# Mutating a nanobody against a Flavobacterium lipocalin

The starting design was a 125-residue nanobody, set with all three CDR loops against a lipocalin family protein from an unclassified Flavobacterium. Every structure and every effect of a mutation described here was computed, not measured.

Target: MKKNYILILLMVTLSLSISSCSNDDDNNSIESTWEATHEGLIVDGVETLTPISNEGGCDKNTITFLNNGTYTETYSEFNDSECATFSESGTWSKEGNSLTTKYTAYDDDEAVIAEILELNKSTLKLKYIHTDPQGKVVEIYVVVLKRK

Starting nanobody: QVQLQESGGGLVQAGGSLRLSCAASGHTIRINAMGWFRQAPGKEREFVGAIFLLLGYASYADSVKDRFTISRDNAKNTVYLEMNNLKPEDTAVYYCAAQFGGASNVESEKRYRYWGQGTQVTVSS

Folding the sequences together gives this model.
Amino acid sequence: MKKNYILILLMVTLSLSISSCSNDDDNNSIESTWEATHEGLIVDGVETLTPISNEGGCDKNTITFLNNGTYTETYSEFNDSECATFSESGTWSKEGNSLTTKYTAYDDDEAVIAEILELNKSTLKLKYIHTDPQGKVVEIYVVVLKRK
Amino acid sequence: QVQLQESGGGLVQAGGSLRLSCAASGHTIRINAMGWFRQAPGKEREFVGAIFLLLGYASYADSVKDRFTISRDNAKNTVYLEMNNLKPEDTAVYYCAAQFGGASNVESEKRYRYWGQGTQVTVSS
């Protein structure tokens, strides 16, 4: 089960221009490095969060959002007696509480949209909706990250 | 990098059953769903079914619904495709694929980043 509690950080390509001079209030607060601390599901309107394990003392998974509209996620996986760390990059944009990401490493023609449930000085909370081919919601995934 | 390895293909009589396996290795932390696709000779690759790994919800193409079942073994990072009441038109190379992150369209092969090499299933009359 631990291997299947996946921090799902999808990247889809979008360019975002964020002005730093006039609107750098809460819009600029997502531009930081965030560590994933909890993940969970919403089932029948009830949210259940579980701390993300960093087995083996591996570094926590992170997302860094940059002002130039790019982001980098870093994740670590414990194999046997060692940690392996990997990074992947993409583009991001934000409109209101809608966070759109796009992964640049592979050819992908669709964006991933997360709802921002919380964004303040310390906390970023994201909700992802997974659907089947008929558009039925089958899973609502939530991840909580803390600002480094 | 994720590596996927299918196994369990072979020759089977119509009406028979086979169970395919797909073992995932490497950096599996970002996989949220695994899918099965198939390609018959001279045809485009088509969706068979997929399973969301966290809750185990499975979805199927209409042509195989009620005959095929997808299941998972999280401890082994393996998913299975149990194929029952096989028909000659089920003859194809079967591919296992892994979908990245929170993508929602499990039917679209463009949403799958990692693919196995395929295993042949042949259903004789």

Numbering runs sequentially along each chain, without an antibody scheme. CDR1 lay on the target's Tyr75 and Phe86, with its Arg30 forming salt bridges to the target's Glu73 and Glu88. CDR2 covered the target's Leu41, Val138 and Glu139, while CDR3 reached target residues Tyr103, Tyr106 and Pro133 and the acidic stretch from Asp108 to Glu110. Each trial mutated the working design, meaning the best one so far.

## Trial 1: I29V/L55Y

The binder's Ile29, in CDR1, rested on the target's Tyr75, and its Leu55, in CDR2, on Leu41 and Glu139. I29V/L55Y was predicted to weaken binding. No reliable pose emerged, leaving it unclear whether the shorter valine or the bulkier tyrosine was responsible. Neither was kept.

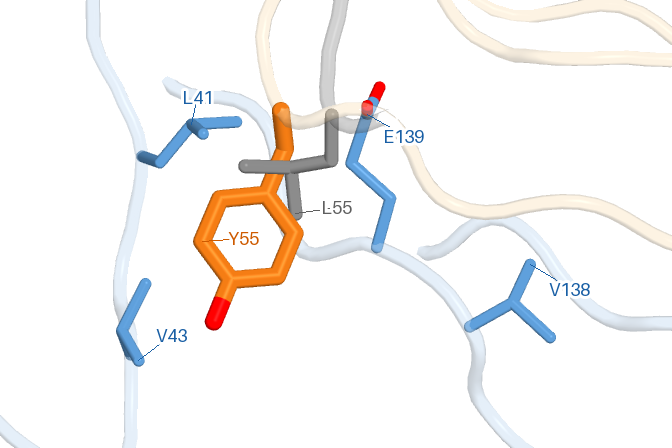
L55Y beside the target's Leu41, Val43, Val138 and Glu139, with the old side chain gray, the new one orange and target residues blue. In every panel, a dashed line is a polar contact in that particular model; only those that persist from model to model count as bonds in the text.

## Trial 2: N32S/L54Y/F100R

In CDR1, Asn32 touched the target's Ile8 and His130. Leu54 in CDR2 met the target's Tyr5, Leu41, Glu139 and Tyr141, and Phe100 in CDR3 lay against its Glu88 and Tyr103. Predicted recognition of the target was better in the N32S/L54Y/F100R variant, which became the working design.

Arg100 formed a salt bridge with Glu88 while still leaning on Tyr103, Tyr54 kept all of leucine's partners but Tyr5, and Ser32 had no consistent contact. Arginine plausibly suited a site that was both acidic and aromatic, but the whole pose shifted, so no single mutation can take the credit.

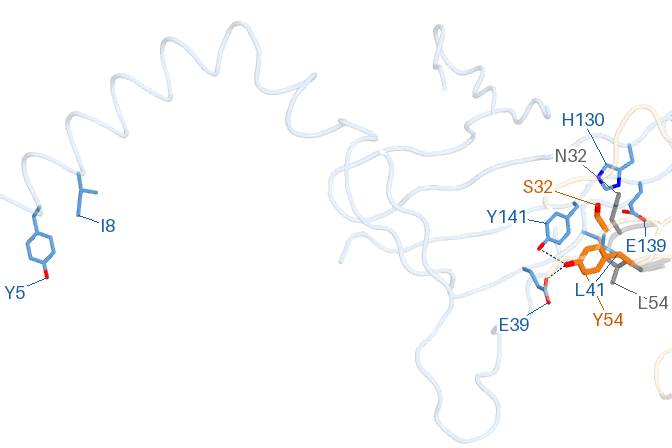
L54Y and N32S with the target's Tyr5, Ile8, Leu41, His130, Glu139 and Tyr141.

## Trial 3: K110Y/R111K

In CDR3, Lys110 paired with the target's Asp109, and both it and Arg111 touched the target's Glu110. The K110Y/R111K change decreased the binder's predicted affinity and was dropped. The pose was uncertain, though removing a positive charge beside an acidic loop may have hurt.

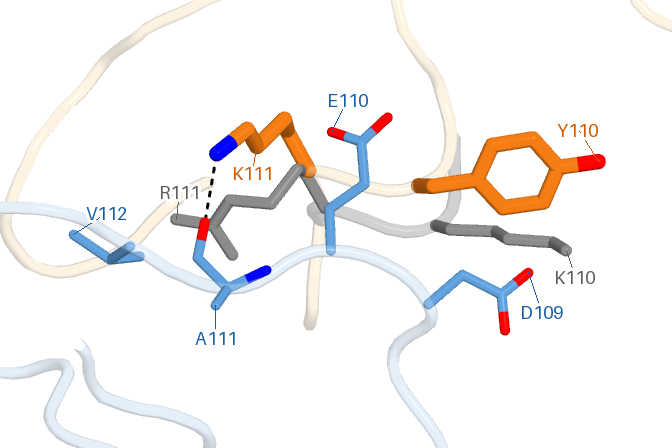
R111K and K110Y by the target's Asp109, Glu110, Ala111 and Val112.

## Trial 4: Y54S/R111K

The binder's Tyr54 lay across the target's Leu41, Glu139 and Tyr141, and its Arg111 rested on Glu110. With Y54S/R111K, the modelled interface was likely far worse than the working design's, and the pair was discarded. There was no dependable pose to interpret. R111K had now appeared in two losses, but never alone.

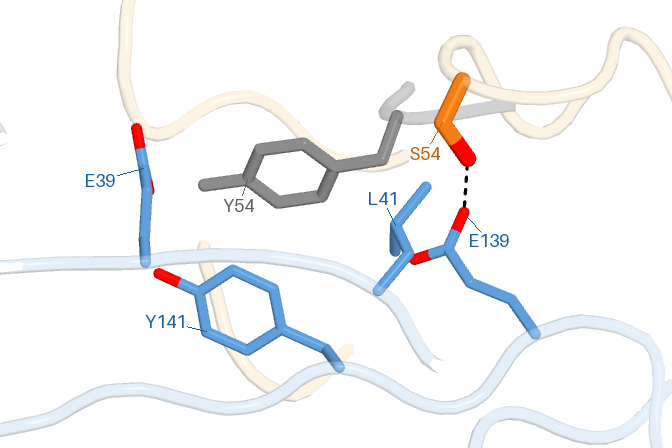
Y54S near the target's Glu39, Leu41, Glu139 and Tyr141.

## Trial 5: H27R/Y54L/S59D

His27 in CDR1 sat on the target's Tyr75 and Phe86. In CDR2, Tyr54 covered the patch around the target's Leu41, and Ser59 grazed its Asp132 and Pro133. With H27R/Y54L/S59D, the computed complex seemed much more loosely bound, and the mutations were set aside. No clear pose formed, although an aspartate near Asp132 could have been repelled.

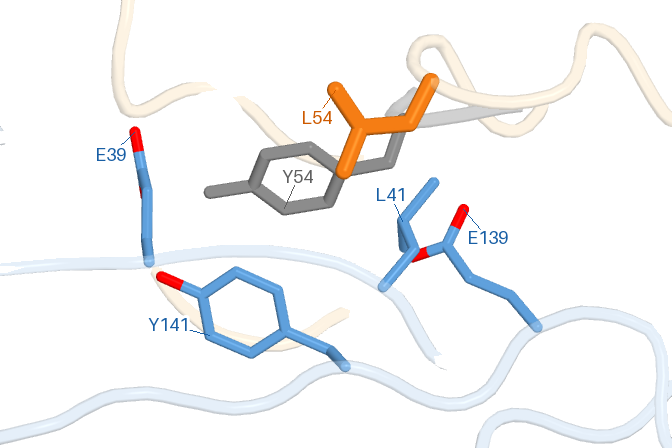
Y54L with the target's Glu39, Leu41, Glu139 and Tyr141.

## Trial 6: F52M/L55I/Y114L

In CDR2, Phe52 contacted the target's His130, Val138 and Glu139, and Leu55 its Leu41 and Glu139. Tyr114 in CDR3 hydrogen-bonded to the target's Glu88. F52M/L55I/Y114L was a large loss for predicted binding and was not kept. The binder could not be placed confidently. All three replacements were hydrophobic, so the loss of shape or of the tyrosine hydroxyl may have mattered.

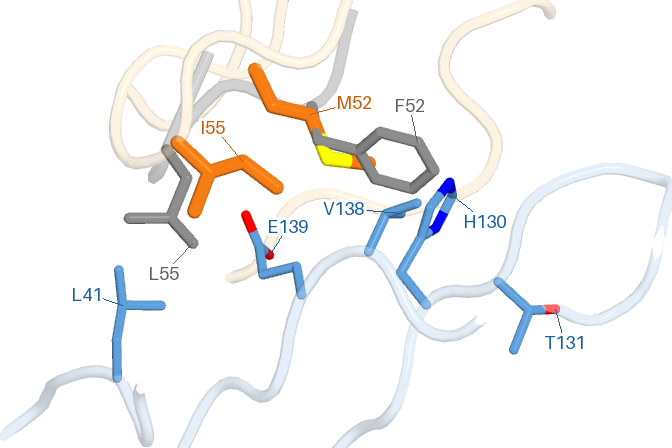
L55I and F52M against the target's Leu41, His130, Val138 and Glu139.

## Trial 7: N105D/R111A/R113Q

Within CDR3, Asn105 brushed the target's Glu110 and Arg111 rested on it. Arg113 made a salt bridge to the target's Glu88 and touched its Tyr103 and Tyr106. N105D/R111A/R113Q was predicted to weaken binding sharply and was rejected. Its pose was unresolved, but removing two positive charges and adding a negative one probably suited this acidic surface badly.

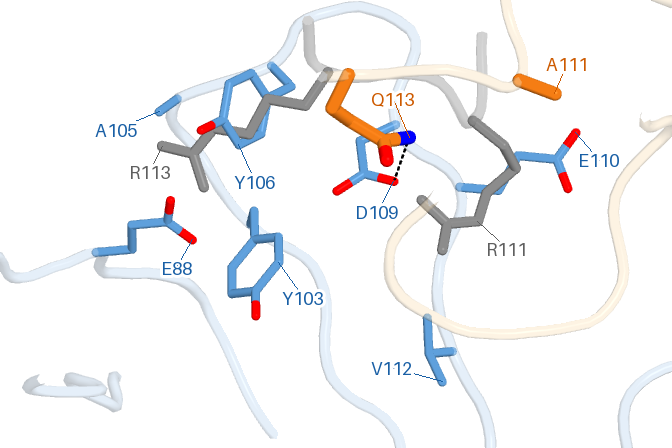
R113Q and R111A with the target's Glu88, Tyr103, Tyr106, Asp109 and Glu110.

## Trial 8: Y54V/R113N

The binder's Tyr54 touched the target's Leu41, Glu139 and Tyr141, while its Arg113 paired with Glu88. In the Y54V/R113N variant, predicted recognition was much poorer, and the working design stood. No trustworthy pose was found. Asparagine cannot form arginine's salt bridge, which offers one possible explanation.

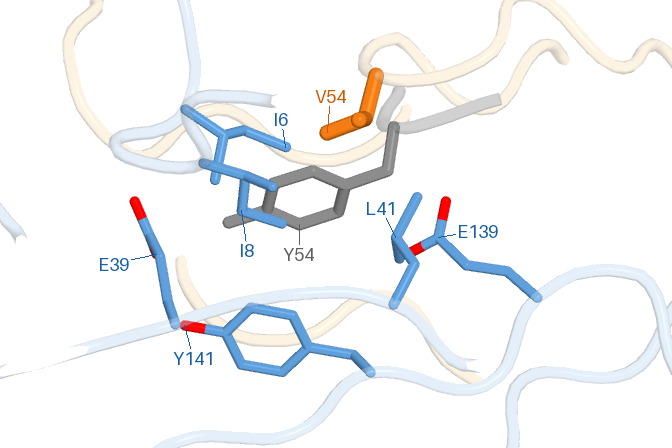
Y54V beside the target's Glu39, Leu41, Glu139 and Tyr141.

## Trial 9: Y54F/S108N

The binder's Tyr54 sat in the patch around the target's Leu41, and Ser108 in CDR3 hydrogen-bonded to the target's Glu110. The Y54F/S108N change lowered the expected affinity and was not adopted. Phe54 kept the same neighbors as tyrosine, whereas Asn108 found no stable partner. Either the missing hydroxyl at 54 or the lost bond to Glu110 could have contributed.

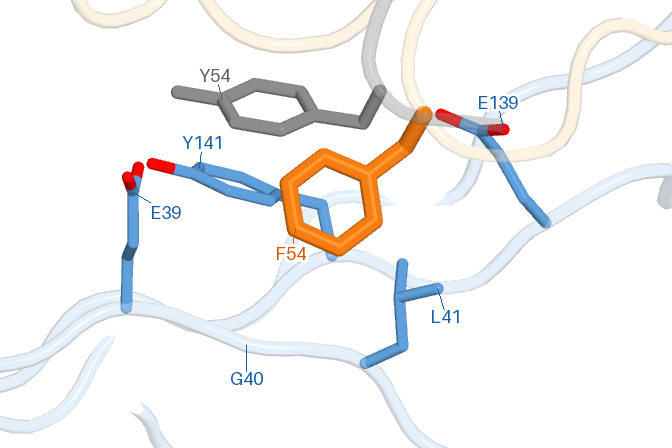
Y54F with the target's Glu39, Leu41, Glu139 and Tyr141.

## Trial 10: R100A/K110I

Two CDR3 residues held salt bridges: Arg100 with the target's Glu88, and Lys110 with its Asp109. The modelled interface for R100A/K110I was likely far worse than the working design's, and both mutations were dropped. No convincing pose remained. Neither replacement can pair with a carboxylate, again suggesting that positive charge mattered here.

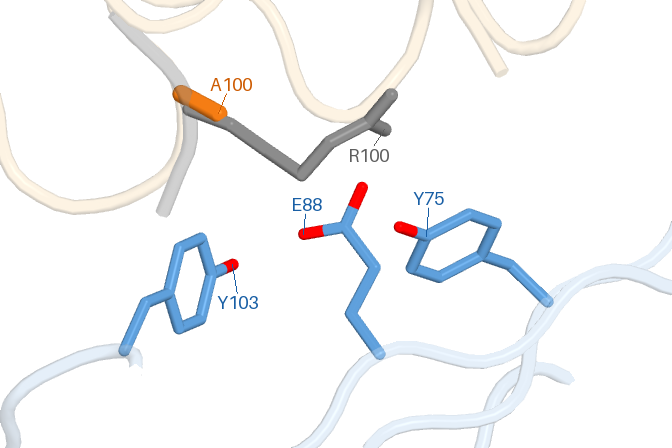
R100A near the target's Tyr75, Glu88 and Tyr103.

## Trial 11: G101K/S104N

In CDR3, Gly101 only skimmed the target's Tyr128, and Ser104 its Ala111 and Val112. With G101K/S104N, the computed complex seemed more tightly bound, and both mutations were carried forward.

Lys101 formed a salt bridge with the target's Glu39 and lay against Tyr141, hydrogen-bonding to it. Asn104 rested on the target's His130 and bonded to the backbone of Ile129 and Thr131. These longer polar side chains apparently reached unused partners, outweighing the lost hydrogen bonds from the binder's Ala103 and Ser108.

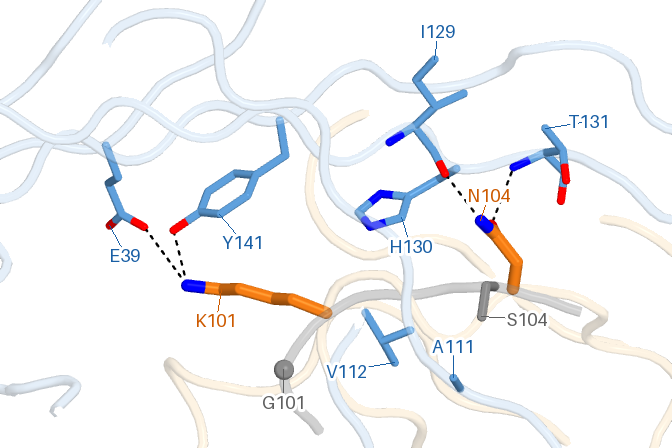
G101K and S104N among the target's Glu39, Ile129, His130, Thr131 and Tyr141.

## Trial 12: S32N/Y54A/A103F

The binder's Ser32 and Ala103 made only glancing contact with the target's His130 and Val112, respectively. Its Tyr54 touched Leu41, Glu139 and Tyr141, with a backbone hydrogen bond to Glu139. S32N/Y54A/A103F was a loss for predicted binding and was left behind.

Asn32 hydrogen-bonded to His130, and the binder's Phe103 met the target's Tyr103 and Val112. However, Ala54 reached only Leu41, and the binder's Phe52 and Leu55 also let go of Glu139. That loosening of CDR2 may have outweighed the gains.

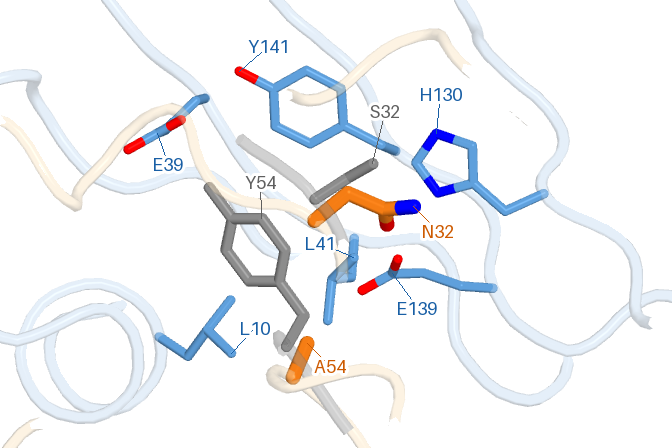
Y54A and S32N with the target's Leu41, His130, Glu139 and Tyr141.

## Trial 13: Y54A/A103F/S108N

The binder's Tyr54 again began on the target's Leu41, Glu139 and Tyr141. Its Ala103 grazed Val112, and its Ser108 no longer had a regular partner. Y54A/A103F/S108N was predicted to improve binding and became the working design.

Ala54 kept only Leu41, but Phe103 nestled against the target's Tyr103, Tyr106 and Val112, a natural setting for an aromatic ring. Asn108 hydrogen-bonded to the target's Glu110, and Arg100 gained a salt bridge to its Glu73.

A large residue at 54 was evidently dispensable in this setting. The difference from trial 12 lay in keeping Ser32, adding Asn108, or both. Unlike in trial 9, S108N had no existing hydrogen bond to give up.

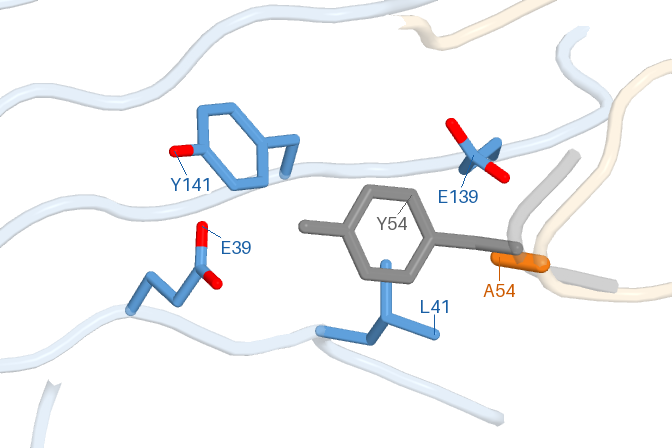
Y54A by the target's Glu39, Leu41, Glu139 and Tyr141.

## Trial 14: Y57F/R113K

Tyr57 in CDR2 hydrogen-bonded to the target's Asp132 and touched its Val138. Arg113 in CDR3 paired with the target's Glu88 and lay on its Tyr106. Predicted recognition was far poorer in the Y57F/R113K variant, which was discarded.

Phe57 retained only Val138 and Lys113 only Tyr106. Phenylalanine lacks the hydroxyl, and lysine is shorter than arginine, which probably explains the two broken links to acidic residues. A new salt bridge from the binder's Arg111 to the target's Asp108 did not compensate.

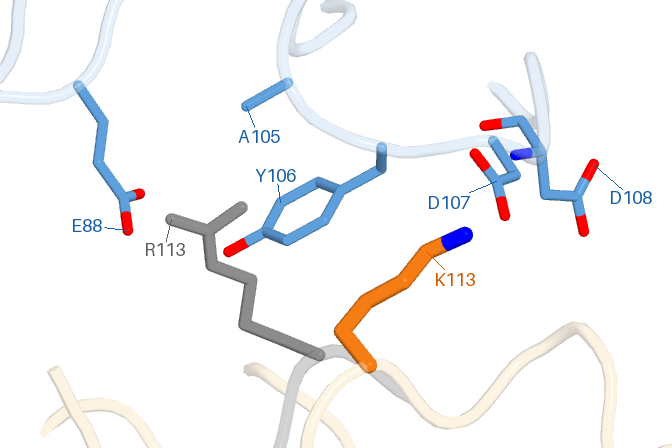
R113K with the target's Glu88, Tyr106 and Asp108.

## Trial 15: G102E/E107D

In CDR3, the backbone of Gly102 hydrogen-bonded to the target's His130, and Glu107 touched its Pro133. The G102E/E107D change increased the binder's predicted affinity and was kept.

Asp107 stayed on Pro133. Glu102 lay against the target's Tyr128, though close to the like charge of Glu73, so its contacts do not readily explain the gain. Small rearrangements may have helped: the binder's Lys101 took over the backbone bond to His130, its Arg30 bonded to Tyr75, and its framework Phe47 reached Pro133.

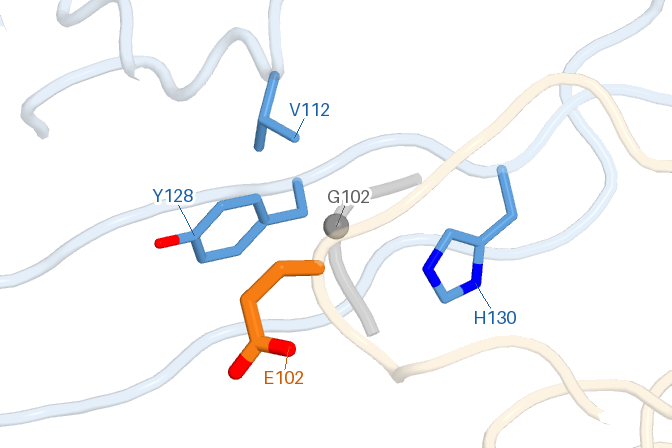
G102E beside the target's Val112, Tyr128 and His130.

## The final design

Trial 15 gave the best design overall, with a confidently modelled interface and far better predicted binding than the start. It carried N32S/L54A/F100R/G101K/G102E/A103F/S104N/E107D/S108N.

Final nanobody: QVQLQESGGGLVQAGGSLRLSCAASGHTIRISAMGWFRQAPGKEREFVGAIFLALGYASYADSVKDRFTISRDNAKNTVYLEMNNLKPEDTAVYYCAAQRKEFNNVDNEKRYRYWGQGTQVTVSS

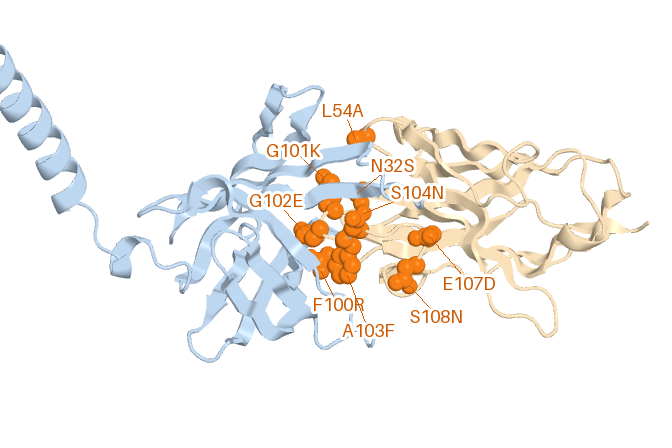
The whole final complex, with the target pale blue, the binder pale orange and side chains that differ from the start as orange spheres.

## What this target wants

The predictions favor long, positive side chains facing the target's acids. Binder arginines at 30, 100 and 113 served Glu73 and Glu88, Lys101 reached Glu39, and Arg111 met Asp108.

They also favor close packing and well-placed hydrogen bonds. The binder's Phe103 fitted against the target's Tyr103, Tyr106 and Val112, its Phe52 against His130 and Val138, and its Leu55 against Leu41 and Val43. Binder Tyr57 offered a hydroxyl to Asp132, and Asn104 an amide to Thr131. Position 54 could be as small as alanine, given suitable accompanying mutations.

The models argue against stripping positive charge from CDR3, and against assuming that similar residues are interchangeable, since every variant that swapped arginine for lysine or tyrosine for phenylalanine fared worse. Because mutations always came in groups, these preferences remain inferences about individual positions.